# A nanobody against a helix-turn-helix protein from Thermoproteota

The binder covers a surface of loops and a neighboring helix on its target, a helix-turn-helix type 11 domain-containing protein from Thermoproteota. Structures and binding outcomes alike come from computation, and none has been measured.

Target sequence: MLNEKDTHKVDIEERLERLEILLEKVLERISRLERILALNNDETARIASQLVVALALPAIEALEAARRVVAVTSSLEDPVSRSIVEVLADCEPLSISEITRRLRKLRGHASRTTVRKRLQILEKRGIVANIGTTARPLYTLTICIREDGEQNYE

Starting nanobody, 123 residues: QVQLQESGGGLVQAGGSLRVSCAASGRTSSIKAMAWFRQAPGKEREFLAAMFPGGATNYGDSVRGRFTISRDYAKNSVDLQLDGLRPEDTAVYYCAAMVRIRPVGSVGAYAYWGQGTQVTVSS

Backbone model:
């Protein structure tokens, strides 16, 4: 049986995902309206639609990042590993140097050596993957790769 | 459907510079990364550089320090600045787009390709 902590986490993940789907549908409808307004040469309505999209995109990105953090961190007890997942949550691949720099901003201190060691552990656990060259690794969350491989409606 | 169009190729003397550009059109929101490759006669396509939307870059070993990838957000284009050109840089330069996050150096990672632009470096 799932304990209360696991059940609560699953509920939050489902609620975050439903919000993301709804926002994406709203964005899609606004984009269709923008195209119709452009055909009618209504500049004021077109600009307003573009502004609504610009405001909605950061919210969708934040919800996607939050969902990834919730999905991945249940098995992570180490605060540095959690912070690495948070830095990678928007699915932008990052070098070890860039991860280290962002961790210094978040935590006040980080070393490349510690970050490299944690990334090796996370990679062995299948949480992160290197998608750069061997000489210049770039890391992303494996959930980001799996999300790209999942089917989207139409 | 993503369409890619390269431009800016041409003939240049050794030691010179050239900028090649790649304009993307169609469903550009599906693009996860843009990259440049080149193919010299009788050789396989070689990875040169990749750029991700947030500005992360990755370079092939043979061209690091001489080539610089950059993004022009206003034109929705990805450019490759070619400096210190040598006759062995003569090749067709290809723009490519990734729609699923995959290793950047693999030709198979890229779903869409441009027709290529010829760069010829004379002695």
């Amino acid at each position: 049986m799932l304990n209360e902590k696991d059940t609560h986490k699953v509920d939050i993940e489902e609620r975050l995902e439903r919000l993301e789907i709804l926002l994406e549908k709203v964005l899609e409808r606004i984009s269709r309206l923008e195209r119709i307004l452009a055909l009618n040469n209504d500049e004021t309505a077109r600009i307003a639609s573009q502004l609504v999209v610009a405001l909605a995109l950061p919210a969708i990105e934040a919800l996607e990042a939050a969902r990834r953090v919730v999905a991945v961190t249940s098995s992570l007890e180490d605060p540095v590993s959690r912070s690495i997942v948070e830095v990678l949550a928007d699915c932008e691949p990052l070098s070890i140097s860039e991860i280290t720099r962002r961790l210094r901003k978040l935590r006040g201190h980080a070393s490349r050596t510690t970050v490299r060691k944690r990334l090796q552990i996370l990679e062995k656990r299948g949480i992160v993957a290197n998608i750069g060259t061997t000489a210049r690794p770039l890391y992303t969350l494996t959930i980001c790769i799996r999300e790209d491989g999942e089917q989207n409606y139409e | 459907q993503v369409q890619l169009q390269e431009s800016g190729g041409g003939l240049v003397q050794a030691g010179g510079s050239l900028r090649v550009s790649c304009a993307a059109s169609g469903r550009t929101s599906s693009i996860k990364a843009m990259a440049w490759f080149r193919q010299a006669p009788g050789k396989e396509r070689e990875f040169l550089a990749a750029m991700f939307p947030g500005g992360a870059t990755n370079y092939g070993d043979s061209v690091r320090g001489r080539f610089t990838i950059s993004r022009d957000y206003a034109k929705n284009s990805v450019d490759l600045q070619l400096d210190g050109l040598r006759p062995e840089d003569t090749a067709v330069y290809y723009c490519a787009a990734m729609v699923r996050i995959r290793p950047v150096g693999s030709v198979g990672a890229y779903a869409y390709w441009g027709q290529g632009t010829q760069v010829t470096v004379s002695s």

Numbering runs sequentially along each chain and follows no antibody scheme. In the starting model, the binder's CDR2 loop lies across target Glu92, Pro93, Ile131 and Leu138, while CDR3 runs past target Ile131 toward Asp148. All substitutions are in the binder, and each mutant is compared with the parent sequence, the best design up to that point.

## CDR2 beside Glu92

The Pro53→Arg mutant should bind the target more avidly than the parent sequence. Both proline and arginine only graze target Glu92, so the contacts do not explain the gain. A positive charge near the glutamate may help, as may freeing the backbone from the proline ring. Arg53 is carried forward.

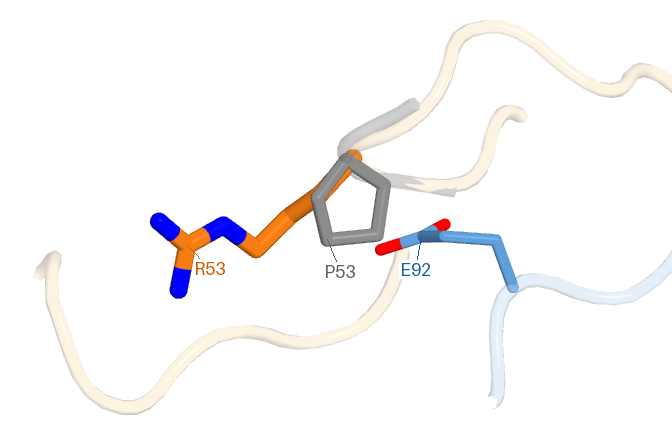
Pro53→Arg beside target Glu92, with the old side chain in gray, the new one in orange and target residues in blue. Here and below, any dashes link polar atoms that lie close in one sampled model; a bond that most other predictions lack is treated as absent in the text.

## CDR3 between Ile131 and Asp148

Ile101→Lys, against this target: predicted unfavorable. Isoleucine rests on target Ile131 and makes a backbone hydrogen bond to Asp148. Lysine keeps both, adds packing on Pro93 and Asp148, and forms a salt bridge with Asp148, as does binder Lys32. The cost of partly burying a charge among nonpolar residues may outweigh these additions. Ile101 stays.

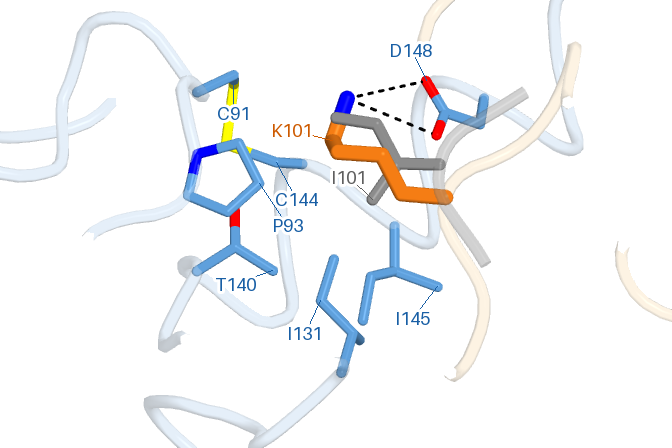
Ile101→Lys among target Pro93, Ile131 and Asp148.

Pro103→Ile is a predicted loss for binding. Proline hardly reaches target Ile131, whereas isoleucine packs against it, and binder Arg100 gains a salt bridge to target Asp148. However, binder Ile101 loses its backbone hydrogen bond to Asp148, suggesting that proline helps hold CDR3 in shape. Pro103 stays.

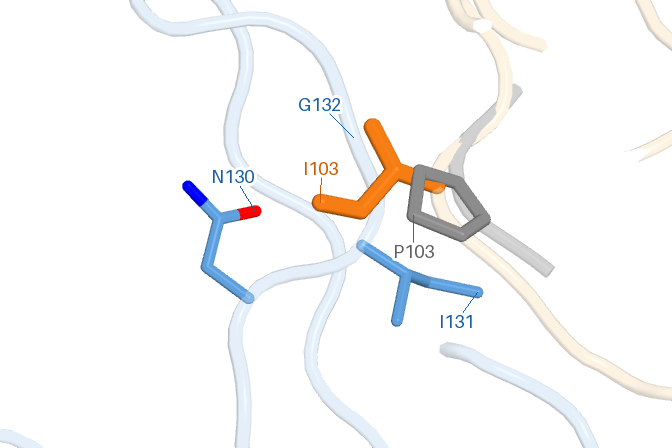
Pro103→Ile beside target Asn130, Ile131 and Gly132.

Today's mutant combines Thr57→Ile, Arg100→Tyr and Ile101→Leu. Predicted call: enhances binding. Position 57 only brushes target Leu138 either way. Tyr100 still lies on target Asp148 and adds a hydrogen bond to the Gln151 backbone. Leu101 keeps the isoleucine's contacts and extends onto target Cys91 and Pro93, plausibly filling this nonpolar patch better. No substitution can be credited alone, and all three enter the parent sequence.

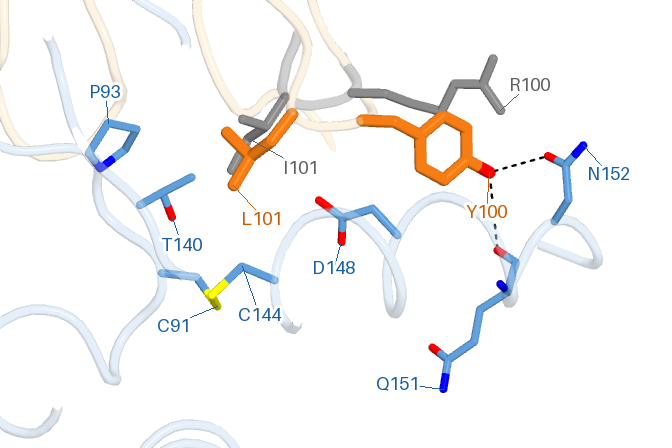
Ile101→Leu and Arg100→Tyr near target Cys91, Pro93, Asp148 and Gln151.

## The nonpolar patch around Pro93

The predicted effect of Phe52→Leu, Tyr100→Leu and Leu101→Val on binding is severely detrimental. The mutant cannot be placed reliably on the target, so its contacts are unknown. In the parent, binder Phe52 and Leu101 both cover target Pro93 and Ile131, and shrinking them together may leave too little to seat the nanobody. The parent sequence stands.

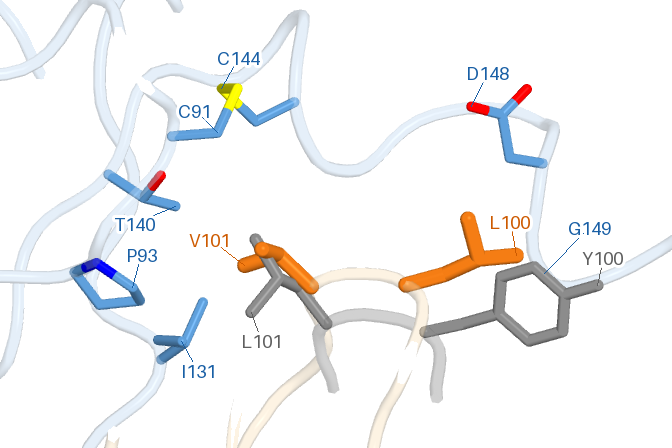
Leu101→Val and Tyr100→Leu near target Cys91, Pro93, Ile131 and Asp148.

Note on Leu101→Val alone: predicted binding goes down. Valine retains target Ile131 but gives up Cys91, Pro93 and the backbone hydrogen bond to Asp148, while binder Tyr100 picks up packing on target Arg146. Valine appears too short to span the patch, and Leu101 stays.

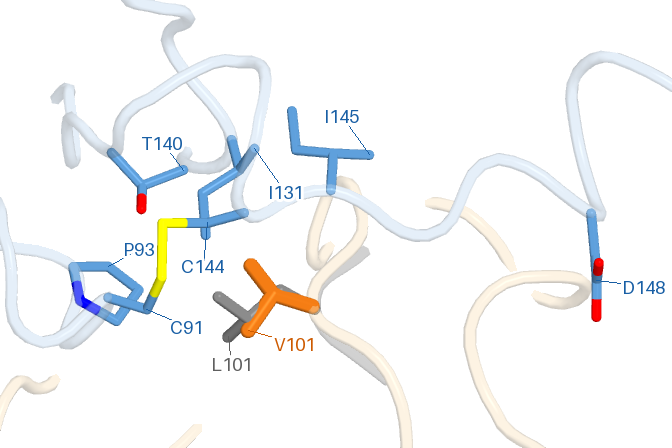
Leu101→Val facing target Cys91, Pro93, Ile131 and Asp148.

The Phe52→Thr mutant should bind less avidly than the parent sequence. The phenyl ring spans target Pro93, Ile131 and Leu138. Threonine keeps only Pro93 and adds a hydrogen bond to Glu92, while binder Val104 comes away from target Gly132. The polar bond seems a poor exchange for broad nonpolar cover, so Phe52 remains.

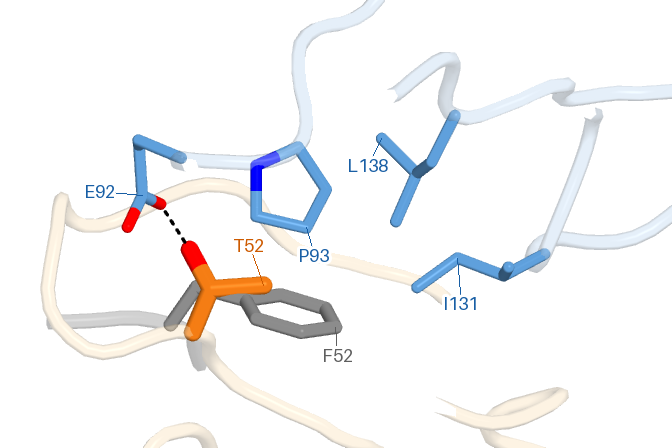
Phe52→Thr among target Glu92, Pro93, Ile131 and Leu138.

## CDR2 at Leu138 and the middle of CDR3

Ala56→Tyr, Arg102→Pro and Pro103→Gly, against this target: predicted strongly unfavorable. No dependable complex emerges. In the parent, Ala56 sits against target Leu138, where tyrosine may not fit. Arg102 and Pro103 only skim the target, but moving the proline and introducing a flexible glycine could reshape CDR3. The causes cannot be separated, and none of the three is kept.

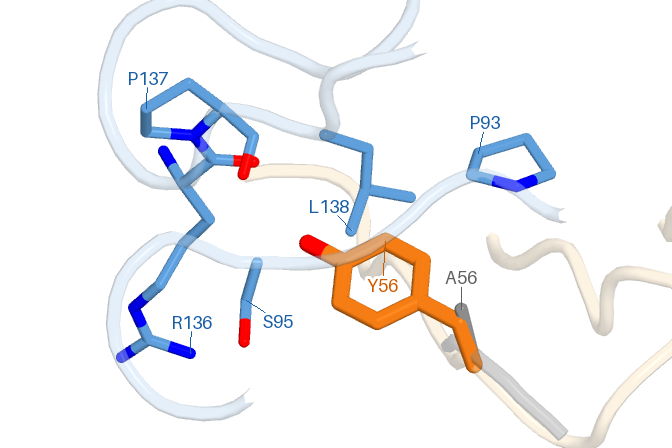
Ala56→Tyr, laid onto the parent's pose, near target Pro93, Arg136 and Leu138.

The combination of Ala56→Thr, Leu101→Lys and Pro103→Ile is a large predicted loss for binding. Thr56 keeps target Leu138 and adds hydrogen bonds to Glu92 and the Pro93 backbone, and the binder's Gly55 backbone also bonds to Glu92. Lys101 retains the leucine's contacts, packs on target Asp148 and bonds to the Cys91 backbone, while Ile103 makes only glancing contact. Lys101 and Ile103 each lowered predicted binding earlier, making them the likelier causes. The mutant is set aside.

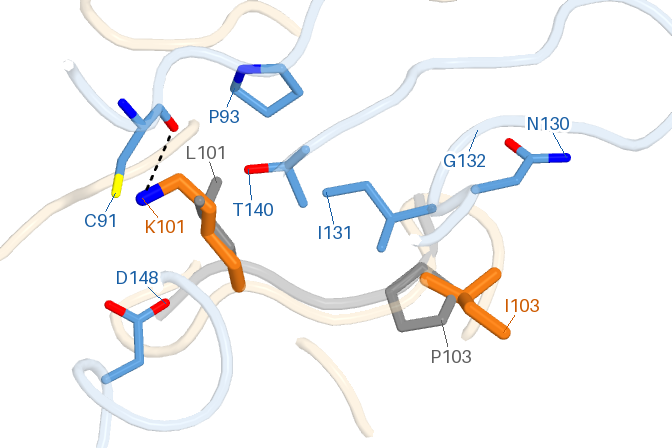
Leu101→Lys and Pro103→Ile near target Cys91, Pro93, Ile131 and Asp148.

## CDR1 and CDR3 around Asp148

Next comes Arg27→Tyr with Lys32→Arg and Tyr100→Ile. Predicted call: does essentially nothing to binding. Position 27 loses a faint contact with target Glu154, and position 32 gains one with Cys91. Ile100 stays on target Asp148 without the tyrosine's bond to Gln151, and binder Asn58 gains packing on target Thr133. Unless opposing effects cancel, the bond to Gln151 matters little. The parent sequence is unchanged.

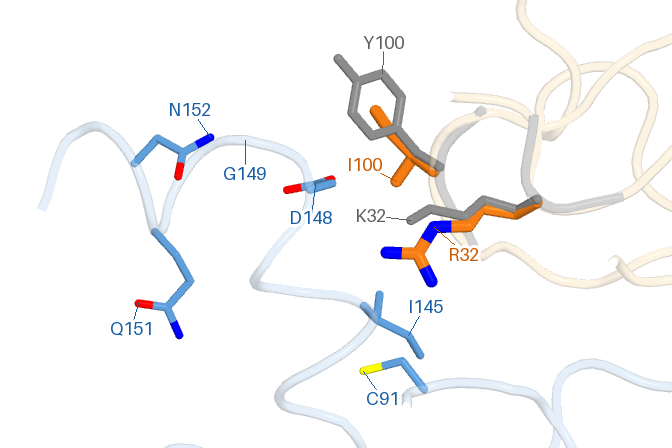
Tyr100→Ile and Lys32→Arg near target Cys91, Asp148 and Gln151.

The predicted effect of Tyr100→Ser, Leu101→Tyr and Pro103→Asp on binding is detrimental. Ser100 trades the tyrosine's contacts for a hydrogen bond to the target Asp148 backbone. Tyr101 keeps the leucine's contacts and bonds to the target Cys91 backbone, while Asp103 remains peripheral. Binder Lys32 regains its salt bridge to Asp148, and Asn58 packs on target Thr133. Lost packing at 100 or the missing proline could outweigh these additions. Nothing is carried forward.

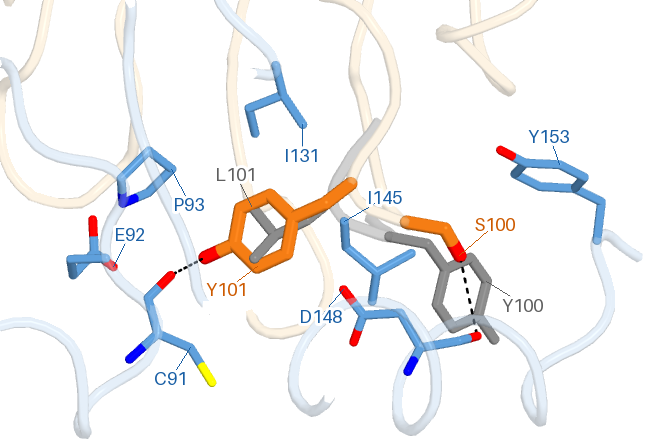
Leu101→Tyr and Tyr100→Ser near target Cys91, Pro93, Ile131 and Asp148.

## Both loops over Ile131 and Leu138

Note on Phe52→Val, Leu101→Tyr and Pro103→Met: predicted binding goes down sharply. Val52 scarcely reaches target Pro93 and leaves Ile131 and Leu138. Tyr101 packs as leucine does but lacks the backbone bond to target Asp148. Binder Met103 and Val104 now press on Ile131, apparently without making up for these losses. The parent sequence stands.

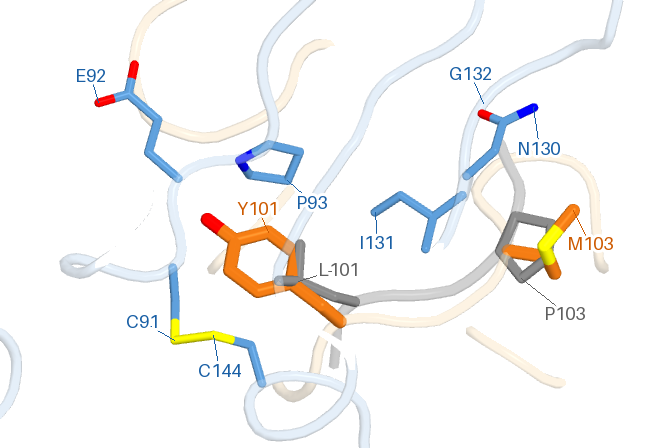
Leu101→Tyr and Pro103→Met near target Cys91, Pro93 and Ile131.

The mutant with Ala56→Thr, Asn58→Asp and Tyr100→Arg should bind about as well as the parent sequence. Binder Thr56 and Gly55 again hydrogen-bond to target Glu92. Asp58 keeps the bond to the target Thr133 backbone but only packs on Arg136, which now bonds to the binder's Ile57 backbone. Arg100 leaves target Gln151 to bond to the Asp148 backbone and pack on Gly149, and binder Lys32 pairs with Asp148. Gains and losses may balance, and the mutant is not adopted.

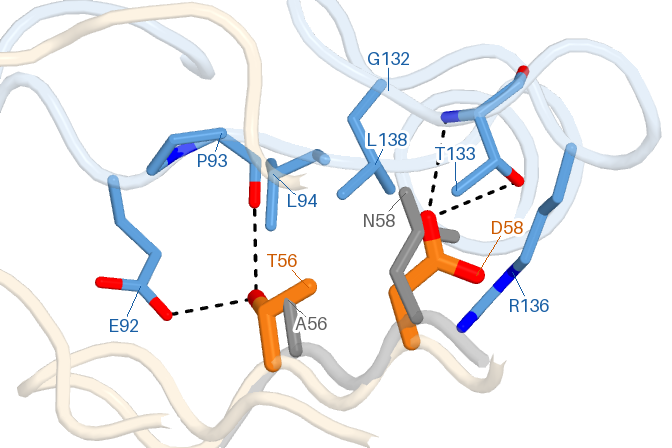
Asn58→Asp and Ala56→Thr near target Glu92, Thr133, Arg136 and Leu138.

## The acidic edges at Asp90, Glu92 and Asp148

Gly54→Lys, Ala56→Thr and Tyr100→Arg, against this target: predicted favorable. Lys54 preserves the glycine's backbone bond to target Glu92, lies along Glu92 and Asp90, and forms a salt bridge with Asp90. Binder Thr56 and Gly55 bond to Glu92, Arg100 packs on target Asp148 and Tyr153, and Lys32 pairs with Asp148. The previous mutant shares Thr56 and Arg100, so the difference points to adding Lys54, keeping Asn58, or both. All three substitutions enter the parent sequence.

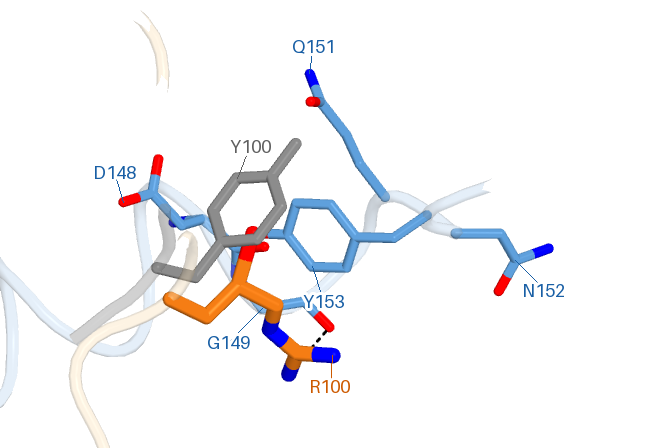
Tyr100→Arg near target Asp148, Gln151 and Tyr153.

Lys32→Pro with Leu101→Phe and Pro103→Ile is a large predicted loss for binding. Pro32 cannot make the salt bridge to target Asp148, and binder Arg100 also slips off that residue. Phe101 adds target Cys91 to the Pro93, Ile131 and Cys144 that leucine now covers, while Ile103 only grazes the surface. A weaker hold on Asp148 and an altered CDR3 shape may both contribute. None is kept.

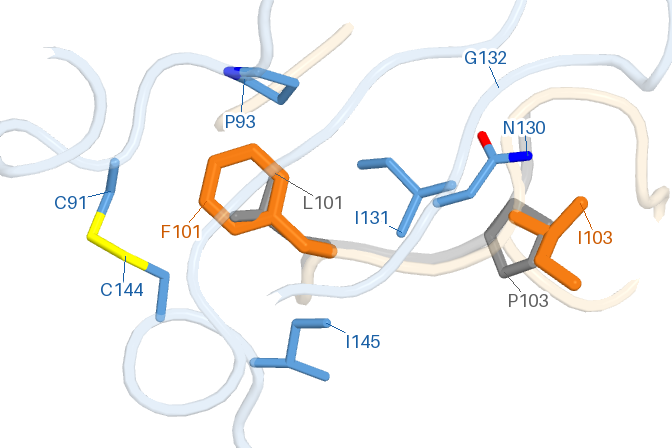
Leu101→Phe and Pro103→Ile near target Cys91, Pro93, Ile131 and Cys144.

This mutant carries Phe52→Leu, Arg53→Pro and Lys54→Met. Predicted call: greatly reduces binding. Leu52 holds target Pro93 but not Ile131 or Leu138, and Pro53 has no stable contact. Uncharged Met54 still lies on target Glu92 but loses the Asp90 salt bridge. The backbone bonds from binder positions 54, 55 and 56 to Glu92 disappear, suggesting that CDR2 loosens as a whole. The parent sequence stands.

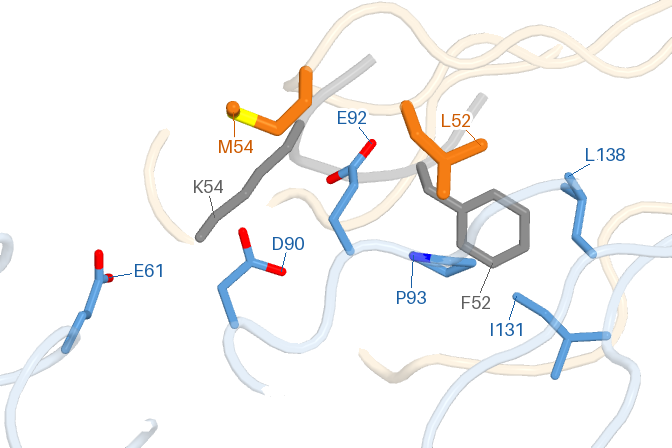
Phe52→Leu and Lys54→Met near target Asp90, Glu92, Pro93, Ile131 and Leu138.

The predicted effect of Phe52→Arg, Lys54→Ala and Arg100→Gly on binding is severely detrimental. No trustworthy pose is found, so any explanation rests on the parent's contacts. Arg52 would bring charge to the nonpolar patch, Ala54 could not pair with target Asp90, and Gly100 has no side chain to lay on Asp148 and Tyr153. The mutant is set aside.

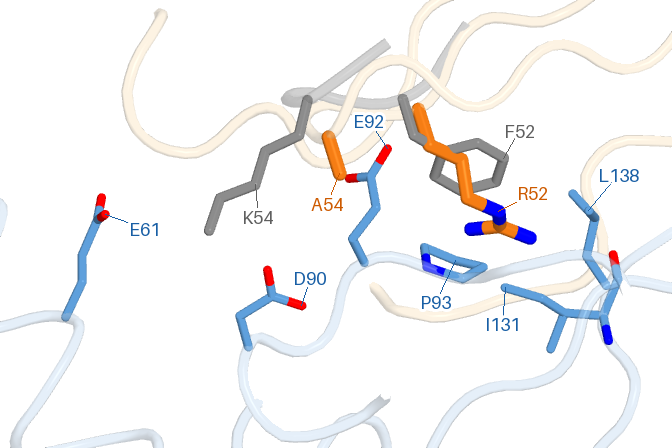
Phe52→Arg and Lys54→Ala, laid onto the parent's pose, near target Asp90, Pro93, Ile131 and Leu138.

## What the target wants from a binder

The best design carries Pro53→Arg, Gly54→Lys, Ala56→Thr, Thr57→Ile and Ile101→Leu, with position 100 back at arginine. It is predicted to bind far better than the starting nanobody, with a confidently modelled interface.

Final sequence: QVQLQESGGGLVQAGGSLRVSCAASGRTSSIKAMAWFRQAPGKEREFLAAMFRKGTINYGDSVRGRFTISRDYAKNSVDLQLDGLRPEDTAVYYCAAMVRLRPVGSVGAYAYWGQGTQVTVSS

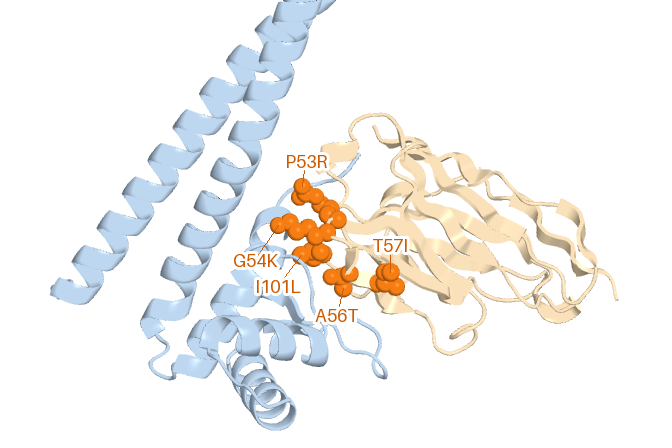
The final complex, with the target in pale blue, the binder in pale orange and side chains that differ from the start as orange spheres.

The predictions favor nonpolar cover of target Pro93, Ile131 and Leu138, supplied by an aromatic ring at binder position 52 and leucine at 101. Proline is favored at 103, probably for loop shape, beside the backbone hydrogen bond from binder Val104 to target Ile131.

Around this center, they favor positive and hydrogen-bonding groups facing the target's acidic residues: Lys54 at Asp90, Arg53 and Thr56 near Glu92, and Lys32 at Asp148. Of these, only Arg53 is tested alone. Position 100 appears to accept varied bulky side chains that lie on Asp148. On the other flank, binder Asn58 and Tyr59 hydrogen-bond to the target loop bearing Thr133 and Arg136, while framework Phe47 packs on Thr133 and Asp61 pairs with Arg136.

The predictions disfavor replacing Phe52 or Pro103 and putting a short or charged side chain at 101, even when the substitution brings new hydrogen bonds or salt bridges.